# Shaping a minibinder for a rubredoxin-like protein

The target is a rubredoxin-like domain-containing protein from Bacteroidota. Its binding site spans loops and helices on the body of the protein, along with an aromatic C-terminal tail.

Target sequence: MTIASCFACGEFKVGAFTPCPACGNAPATLEQEAQSLALTDHYLAPEELEHVRQQAAVGQPIHIDPVFYEQLLQTLRDERTARANRPWWKFW

The starting design is a helical minibinder of 92 residues: SEEVEALKRIFKRFLRELIRKFRRGEISSSQLKRSLRRFLRFLIKYEKEIDEDEEDVKEMVRKMKNFLRRLFIYWERYDDEDVLDILEDFLD

Predicted starting complex, target first:
């Protein structure tokens, strides 16, 4: 079970790709999917997720580290190619 | 290099122990995720301490970080058993 902050409004939801119960948004593009993954308890501690929620609630932009965002986005692009079946876990 | 091989042994031992504990019911899915997230954060910090002339160690750490990042993306879409299949195949 994944706890995430909504990429659009910052409110907590279950699952990175699920519709937000507060605003209804779900990621529709690879860019939005990468943003959504960056805002999960996969990568963020509970206090970091709470910080995202609080910042969004007062109208602050949701900040994601650009390097980390690009790494997630590249991974999603790789998954969509014919190479998605390759054993990415065999890296040595 | 010998440092790379030592790092590989540490990584494999860590993963094997987590899998064993999870399979035995000693840790929950959330605890397994938390331990893997903490190890990813450790790798991020450790990478900053690697001497610039130790490129083989830096490359291995990058690969380990990429593996864990992709494992979490996989875990967003698949269940615990599918994730364990990846980990066990990696360790074979």
């Amino acid at each position: 079970m994944t706890i995430a902050s909504c990429f659009a409004c910052g409110e907590f939801k279950v699952g990175a790709f699920t519709p937000c119960p507060a605003c209804g948004n779900a990621p529709a593009t690879l860019e939005q999917e990468a943003q959504s993954l960056a805002l999960t308890d996969h990568y963020l501690a509970p206090e970091e997720l709470e910080h995202v929620r609080q910042q969004a609630a007062v109208g602050q932009p949701i900040h994601i580290d650009p390097v980390f965002y690009e790494q997630l986005l590249q991974t999603l692009r790789d998954e969509r190619t014919a190479r998605a079946n390759r054993p990415w876990w065999k890296f040595w | 290099s010998e440092e790379v091989e030592a790092l590989k042994r540490i990584f494999k031992r860590f993963l094997r122990e987590l899998i064993r504990k999870f399979r035995r019911g000693e840790i929950s899915s959330s605890q397994l995720k938390r331990s893997l997230r903490r190890f990813l954060r450790f790798l991020i910090k450790y990478e900053k301490e690697i001497d610039e002339d130790e490129e083989d160690v830096k490359e291995m750490v990058r690969k380990m970080k990429n593996f864990l990042r992709r494992l979490f993306i996989y875990w967003e879409r698949y269940d615990d058993e599918d994730v364990l299949d990846i980990l066990e195949d990696f360790l074979d």

All structures and binding changes here come from computation, not experiment. Each round makes one or two swaps in the template, the best design so far.

## Round 1

Q: What comes of changing the binder's phenylalanine 11 to lysine and arginine 37 to leucine?

A: The predicted effect is strongly negative. In the template, Phe11 on helix 1 touches target Trp92, while Arg37 on helix 2 hydrogen-bonds to the backbone of target Asp41 and lies against His42, Tyr43 and Leu44. The variant has no reliable bound arrangement, and neither swap can be blamed alone.

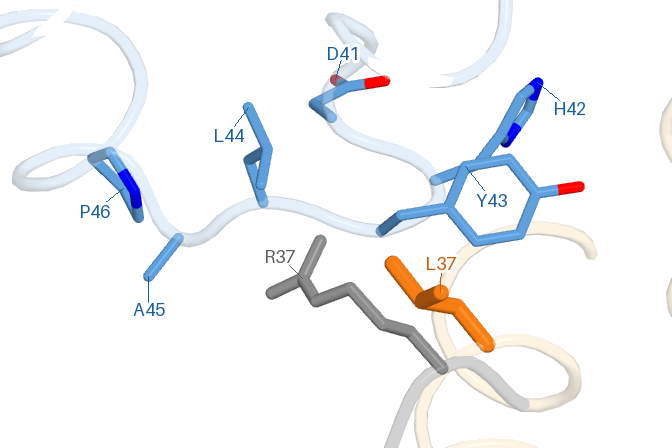
Arginine 37 (gray) to leucine (orange), with target residues Asp41 through Pro46 in blue. Throughout, dashed lines are the polar contacts of just the one model drawn; some don't hold up in repeat predictions, and the text doesn't count them.

## Round 2

Q: How about phenylalanine 72 to alanine, on binder helix 3?

A: The predicted effect is positive, and Ala72 enters the template. Alanine still touches target His42 and Tyr43, though the backbone hydrogen bond to His42 goes. Binder Trp75 now reaches that histidine too, so a smaller side chain may let the helix settle against this loop.

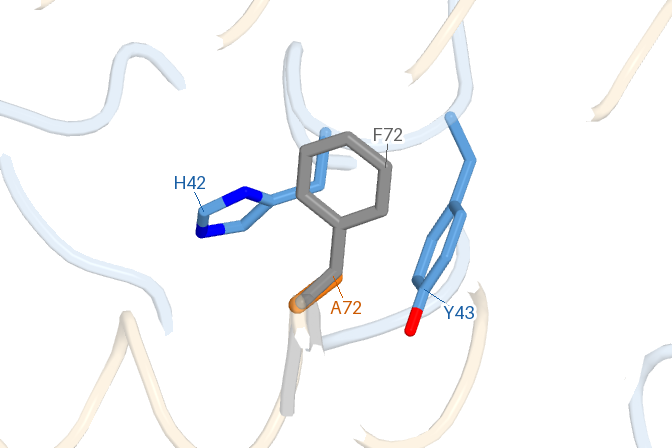
Phenylalanine 72 to alanine, beside target His42 and Tyr43.

## Round 3

Q: What if helix 3 changes arginine 69 to phenylalanine and glutamate 76 to tyrosine?

A: The pair has a negative predicted effect. Phe69 keeps arginine's neighbours but drops its hydrogen bond to target Gln71. Tyr76 gains a bond to the backbone of target Phe17 while losing glutamate's bonds to Thr2 and His42. Those polar losses may outweigh the gains.

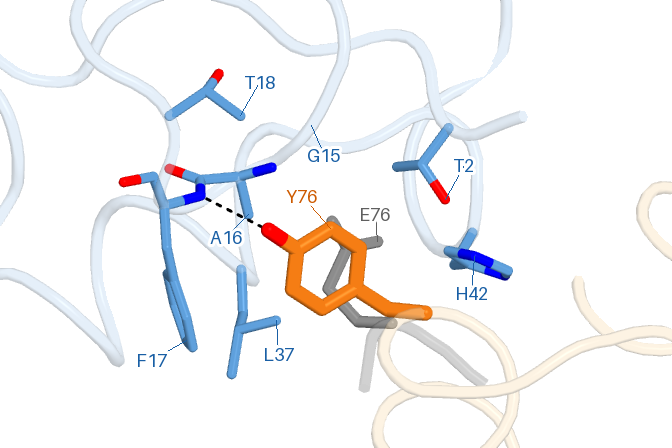
Glutamate 76 to tyrosine, among target Thr2, Ala16, Phe17, Leu37 and His42.

## Round 4

Q: On the same helix, how do arginine 70 to valine and tryptophan 75 to tyrosine fare?

A: Their predicted effect is sharply negative. Val70 still meets target Thr75 and Trp88, but Tyr75 lets go of target His42. Farther away, binder Lys33 loses its salt bridge to target Asp41, suggesting a looser hold on that loop.

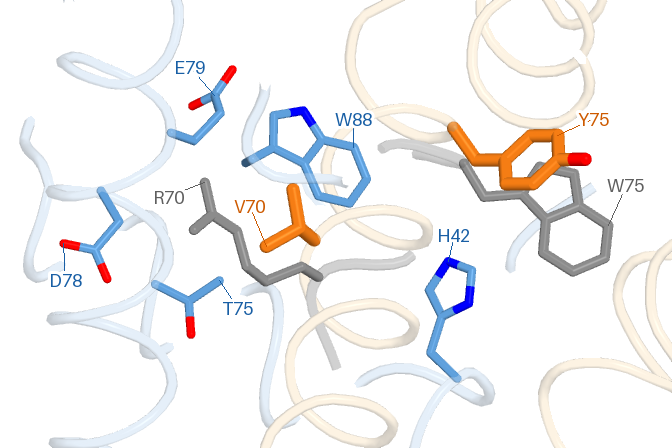
Arginine 70 to valine and tryptophan 75 to tyrosine, with target His42, Thr75 and Trp88.

## Round 5

Q: And the binder's arginine 70 to phenylalanine, by itself?

A: The effect is predicted to be strongly negative. Arg70 lies against target Thr75 and Trp88, linking a helix to the tail, and with phenylalanine no convincing complex emerges. A rigid ring may fit poorly where a flexible, charged chain sits.

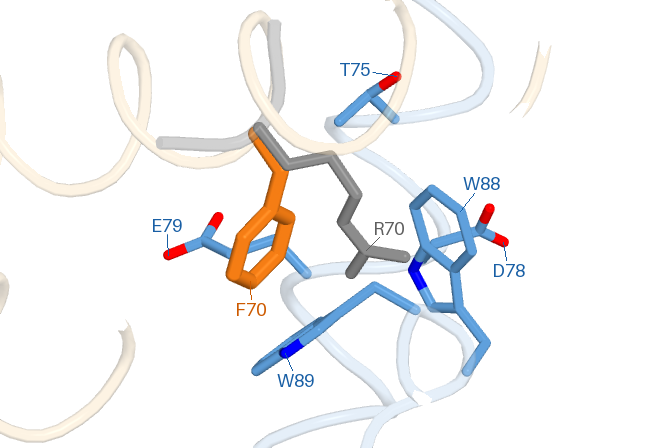
Arginine 70 to phenylalanine, near target Thr75, Glu79 and Trp88.

## Round 6

Q: What follows from the binder swaps alanine 72 to glycine and phenylalanine 90 to leucine?

A: The predicted effect is positive, and both carry forward. Gly72 trades alanine's packing for a backbone hydrogen bond to target His42, and the backbone of binder Ile73 gains one to target Tyr43. On helix 4, Leu90 keeps target Trp89, Phe91 and Trp92 as neighbours and adds a backbone bond to Trp92. Less bulk may allow a closer approach.

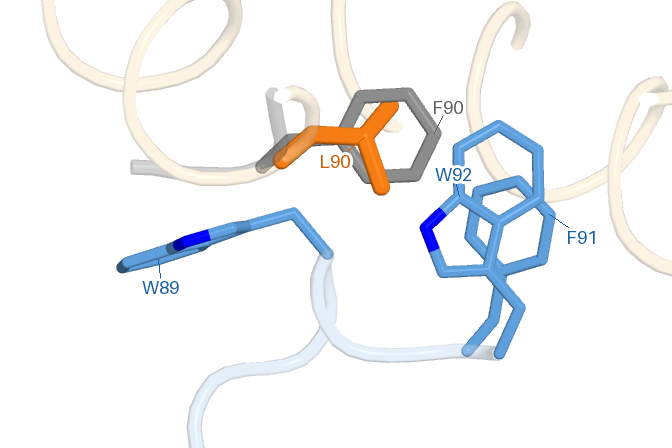
Phenylalanine 90 to leucine, against target Trp89, Phe91 and Trp92.

## Round 7

Q: What does arginine 41 to glutamate do on binder helix 2?

A: It has a large negative predicted effect. Arginine forms a salt bridge with target Glu48 and hydrogen-bonds to the backbone of Tyr43. Glutamate finds no lasting partner, plausibly because it cannot donate that bond and is repelled by Glu48.

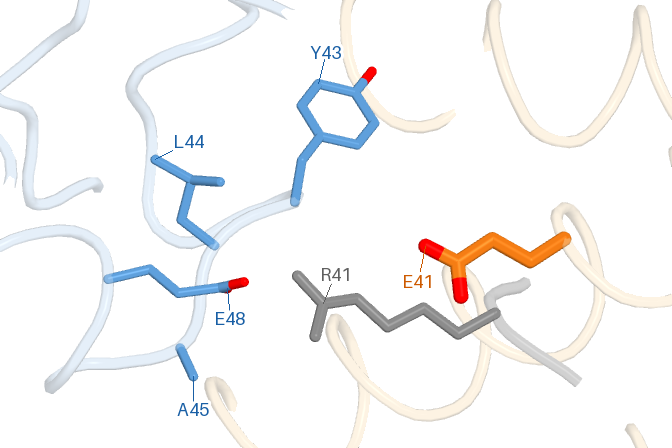
Arginine 41 to glutamate, near target Tyr43 and Glu48.

## Round 8

Q: How does the binder respond to phenylalanine 67 to tyrosine with leucine 90 to tryptophan?

A: The predicted effect is heavily negative. Tyr67 on helix 3 keeps target Trp88, Trp89 and Phe91 and adds Trp92, but Trp90 shifts toward target Trp88, leaving Phe91 and Trp92. Binder Met60 also loses Trp92. Together, the larger side chains may displace the tail.

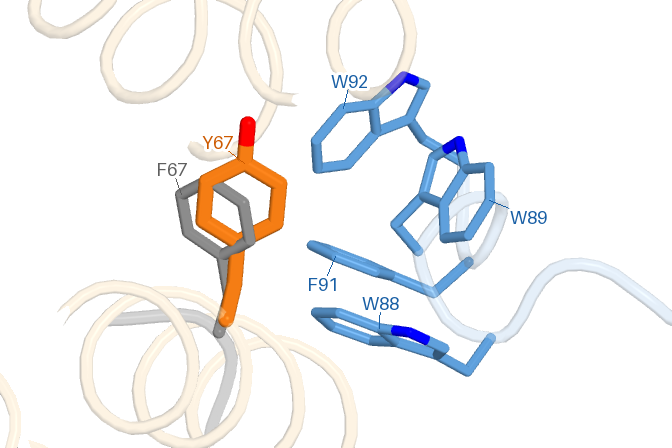
Phenylalanine 67 to tyrosine, among target Trp88, Trp89, Phe91 and Trp92.

## Round 9

Q: What about lysine 63 to tryptophan and methionine 64 to tyrosine, on binder helix 3?

A: Together they give a strongly negative predicted effect. Trp63 touches more of the tail than lysine does, but Tyr64 gives up methionine's contact with target Phe91 and Trp92. Binder Phe11 and Lys12 also part from Trp92, so the tail's tip seems to leave its niche.

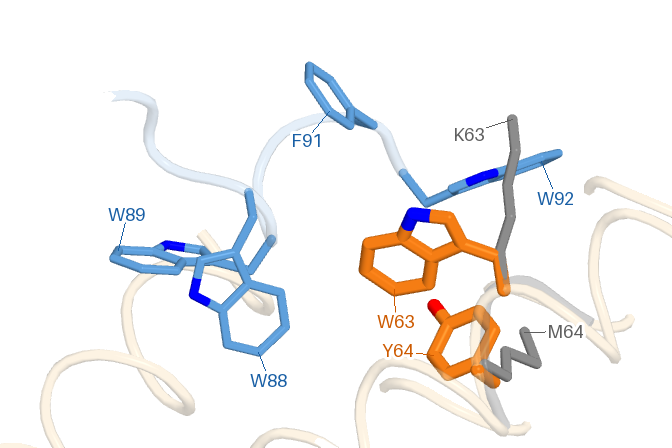
Lysine 63 to tryptophan and methionine 64 to tyrosine, with target Trp89, Phe91 and Trp92.

## Round 10

Q: What happens with the binder's arginine 37 to alanine alone?

A: The predicted effect is markedly negative. Arginine runs along target residues 42 to 45 and bonds to the backbone of Asp41, which a methyl group cannot do. The variant cannot be placed on the target with confidence, as in round 1, suggesting that Arg37 is an anchor.

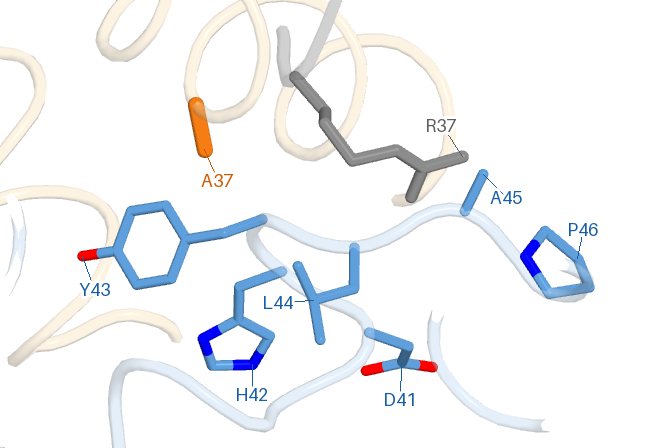
Arginine 37 to alanine, alongside target Asp41 through Pro46.

## Round 11

Q: Where do the binder swaps arginine 70 to glutamate and aspartate 89 to valine lead?

A: To a negative predicted effect. Glu70 still touches target Thr75 and Trp88, but brings negative charge near target Glu79. On helix 4, Val89 loses aspartate's hydrogen bond to target Trp89 and salt bridge to Lys90. Either swap could be responsible.

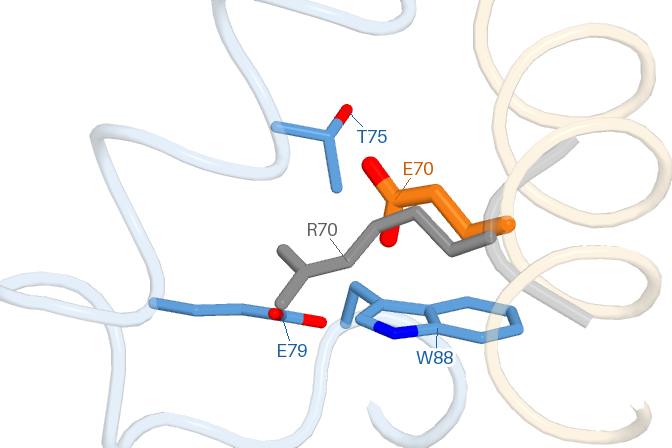
Arginine 70 to glutamate, beside target Thr75, Glu79 and Trp88.

## Round 12

Q: What if binder helix 3 changes phenylalanine 67 to leucine and isoleucine 73 to leucine?

A: The predicted effect is negative by a wide margin. Leu67 meets only target Trp92, losing Trp88, Trp89 and Phe91. Leu73 keeps target Leu37 but moves from Leu72 and Thr75 to Phe17, Leu76 and Glu79, and its backbone bond to Tyr43 goes. Both positions stay hydrophobic, so shape probably matters.

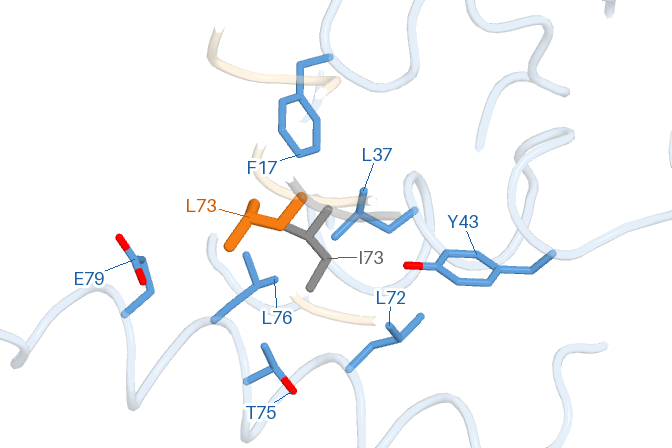
Isoleucine 73 to leucine, among target Phe17, Leu37, Leu72, Thr75 and Leu76.

## Round 13

Q: How does the binder's arginine 70 to glutamate fare alongside aspartate 89 to phenylalanine?

A: This pairing has a strongly negative predicted effect. Glu70 keeps arginine's neighbours, Phe89 makes no stable contact, and binder Ile86 loses target Trp89. Only position 89 differs from round 11, so the ring appears more disruptive there than valine.

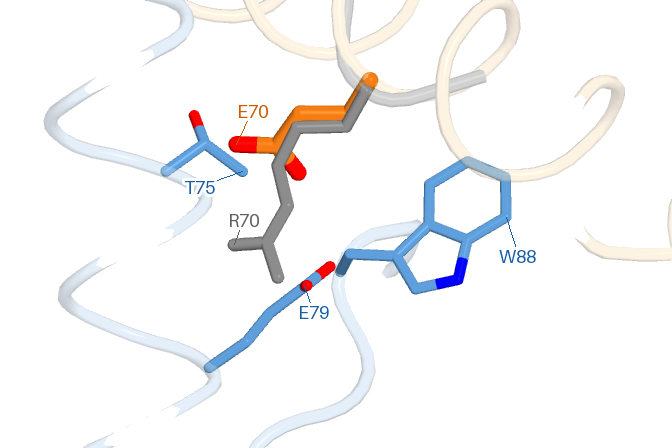
Arginine 70 to glutamate, with target Thr75, Glu79 and Trp88.

## Round 14

Q: What about leucine 90 to phenylalanine, restoring the binder's original residue?

A: The predicted effect is negative. Phenylalanine touches the same target Trp89, Phe91 and Trp92 but lacks the backbone bond to Trp92. This isolates half of round 6: leucine helps in its own right, while glycine's share remains unclear.

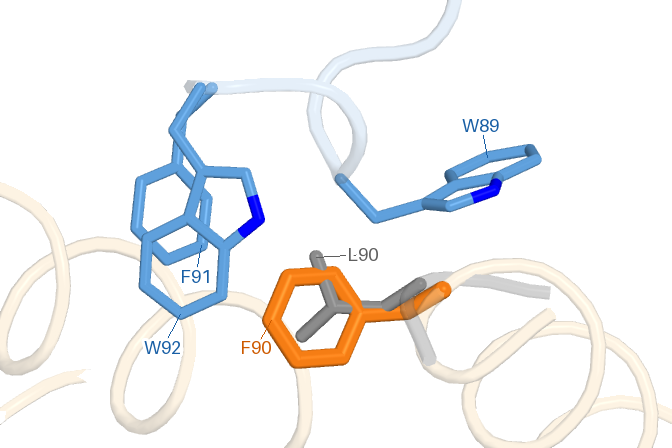
Leucine 90 to phenylalanine, against target Trp89, Phe91 and Trp92.

## Round 15

Q: What do arginine 69 to isoleucine and isoleucine 73 to valine do on binder helix 3?

A: Their predicted effect is positive, and both join the template. Ile69 keeps target Phe68 and Leu72 but gives up Gln71 and the packing against Tyr43. Val73 keeps target Leu37 and Thr75 but loses Leu72. Each retains its backbone bond to target Tyr43. Compact side chains may suit this hydrophobic patch, though the contacts alone do not explain the gain.

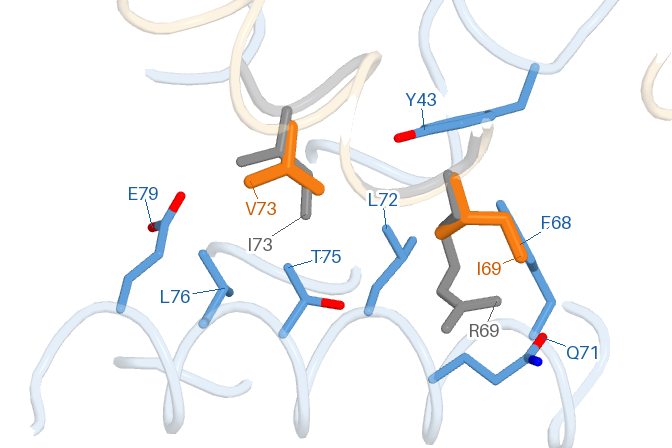
Arginine 69 to isoleucine and isoleucine 73 to valine, with target Tyr43, Phe68, Leu72 and Thr75.

## Round 16

Q: How about the binder's phenylalanine 67 to methionine?

A: A strongly negative effect is predicted. Phenylalanine nestles among target Trp88, Trp89 and Phe91, whereas methionine holds none of them steadily. Binder Lys8, Phe11 and Lys12 also lose target Trp92, suggesting that the ring positions the whole tail.

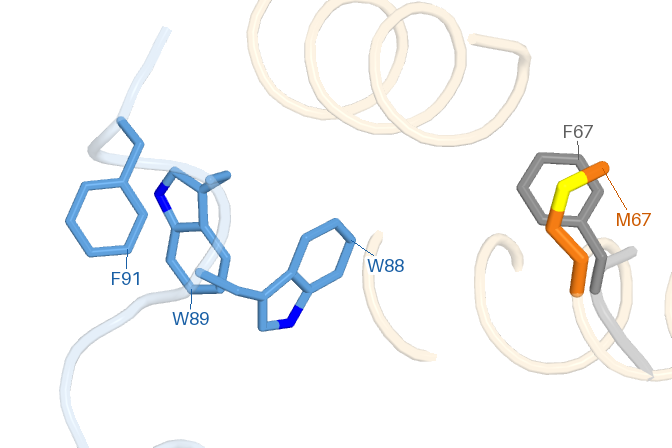
Phenylalanine 67 to methionine, among target Trp88, Trp89 and Phe91.

## Round 17

Q: What follows from the binder swaps aspartate 53 to serine and lysine 63 to leucine?

A: The predicted effect is roughly neutral, so the template stays. Position 53 sits in a loop and engages the target in neither form. Leu63 touches target Phe91 as lysine does, hinting that the charge matters little, although binder Met60 loses Phe91.

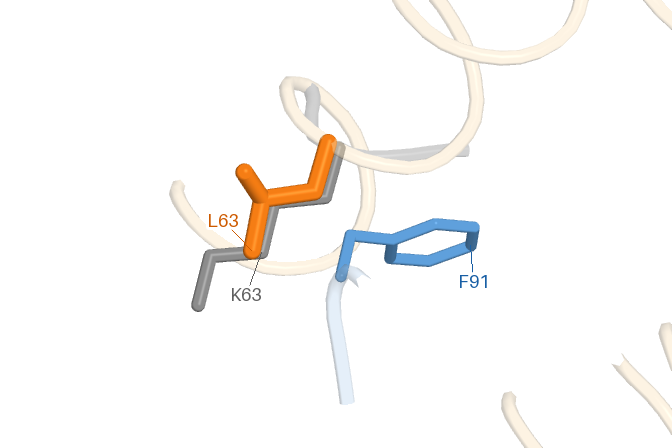
Lysine 63 to leucine, beside target Phe91.

## What this target wants

The best design comes from round 15 and carries Ile69, Gly72, Val73 and Leu90. Its predicted binding is far better than that of the starting design.

Final sequence: SEEVEALKRIFKRFLRELIRKFRRGEISSSQLKRSLRRFLRFLIKYEKEIDEDEEDVKEMVRKMKNFLIRLGVYWERYDDEDVLDILEDLLD

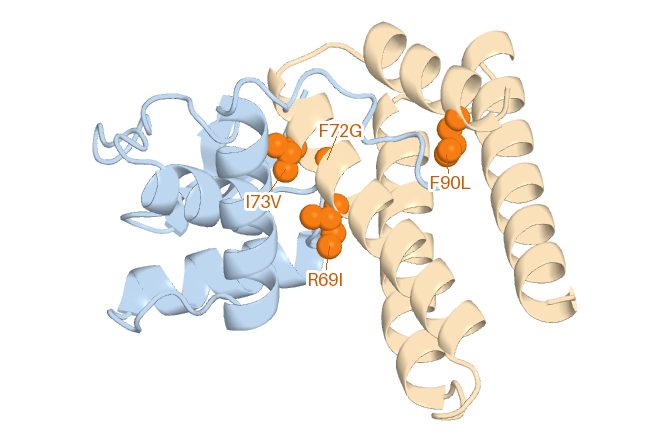
The final complex, with the target pale blue, the binder pale orange and side chains that differ from the start as orange spheres.

Along the target's Asp41 to Glu48 stretch, the predictions favor arginines at binder positions 37 and 41, which reach the backbone and complement the acidic surface. They also favor a very small residue at 72 and, as a pair, compact branched hydrophobics at 69 and 73.

At the aromatic tail, they favor binder Phe67 and Leu90, with Arg70 spanning tail and helix. Binder Phe11, Met64, Trp75, Glu76 and Asp89 look worth keeping, though that evidence comes only from paired swaps.

The predictions argue against shortening Arg37, reversing the charge of Arg41, replacing Phe67, or putting rings at 70, 89 or 90. In these models, an aromatic target surface rewards a close fit more than added aromatic bulk.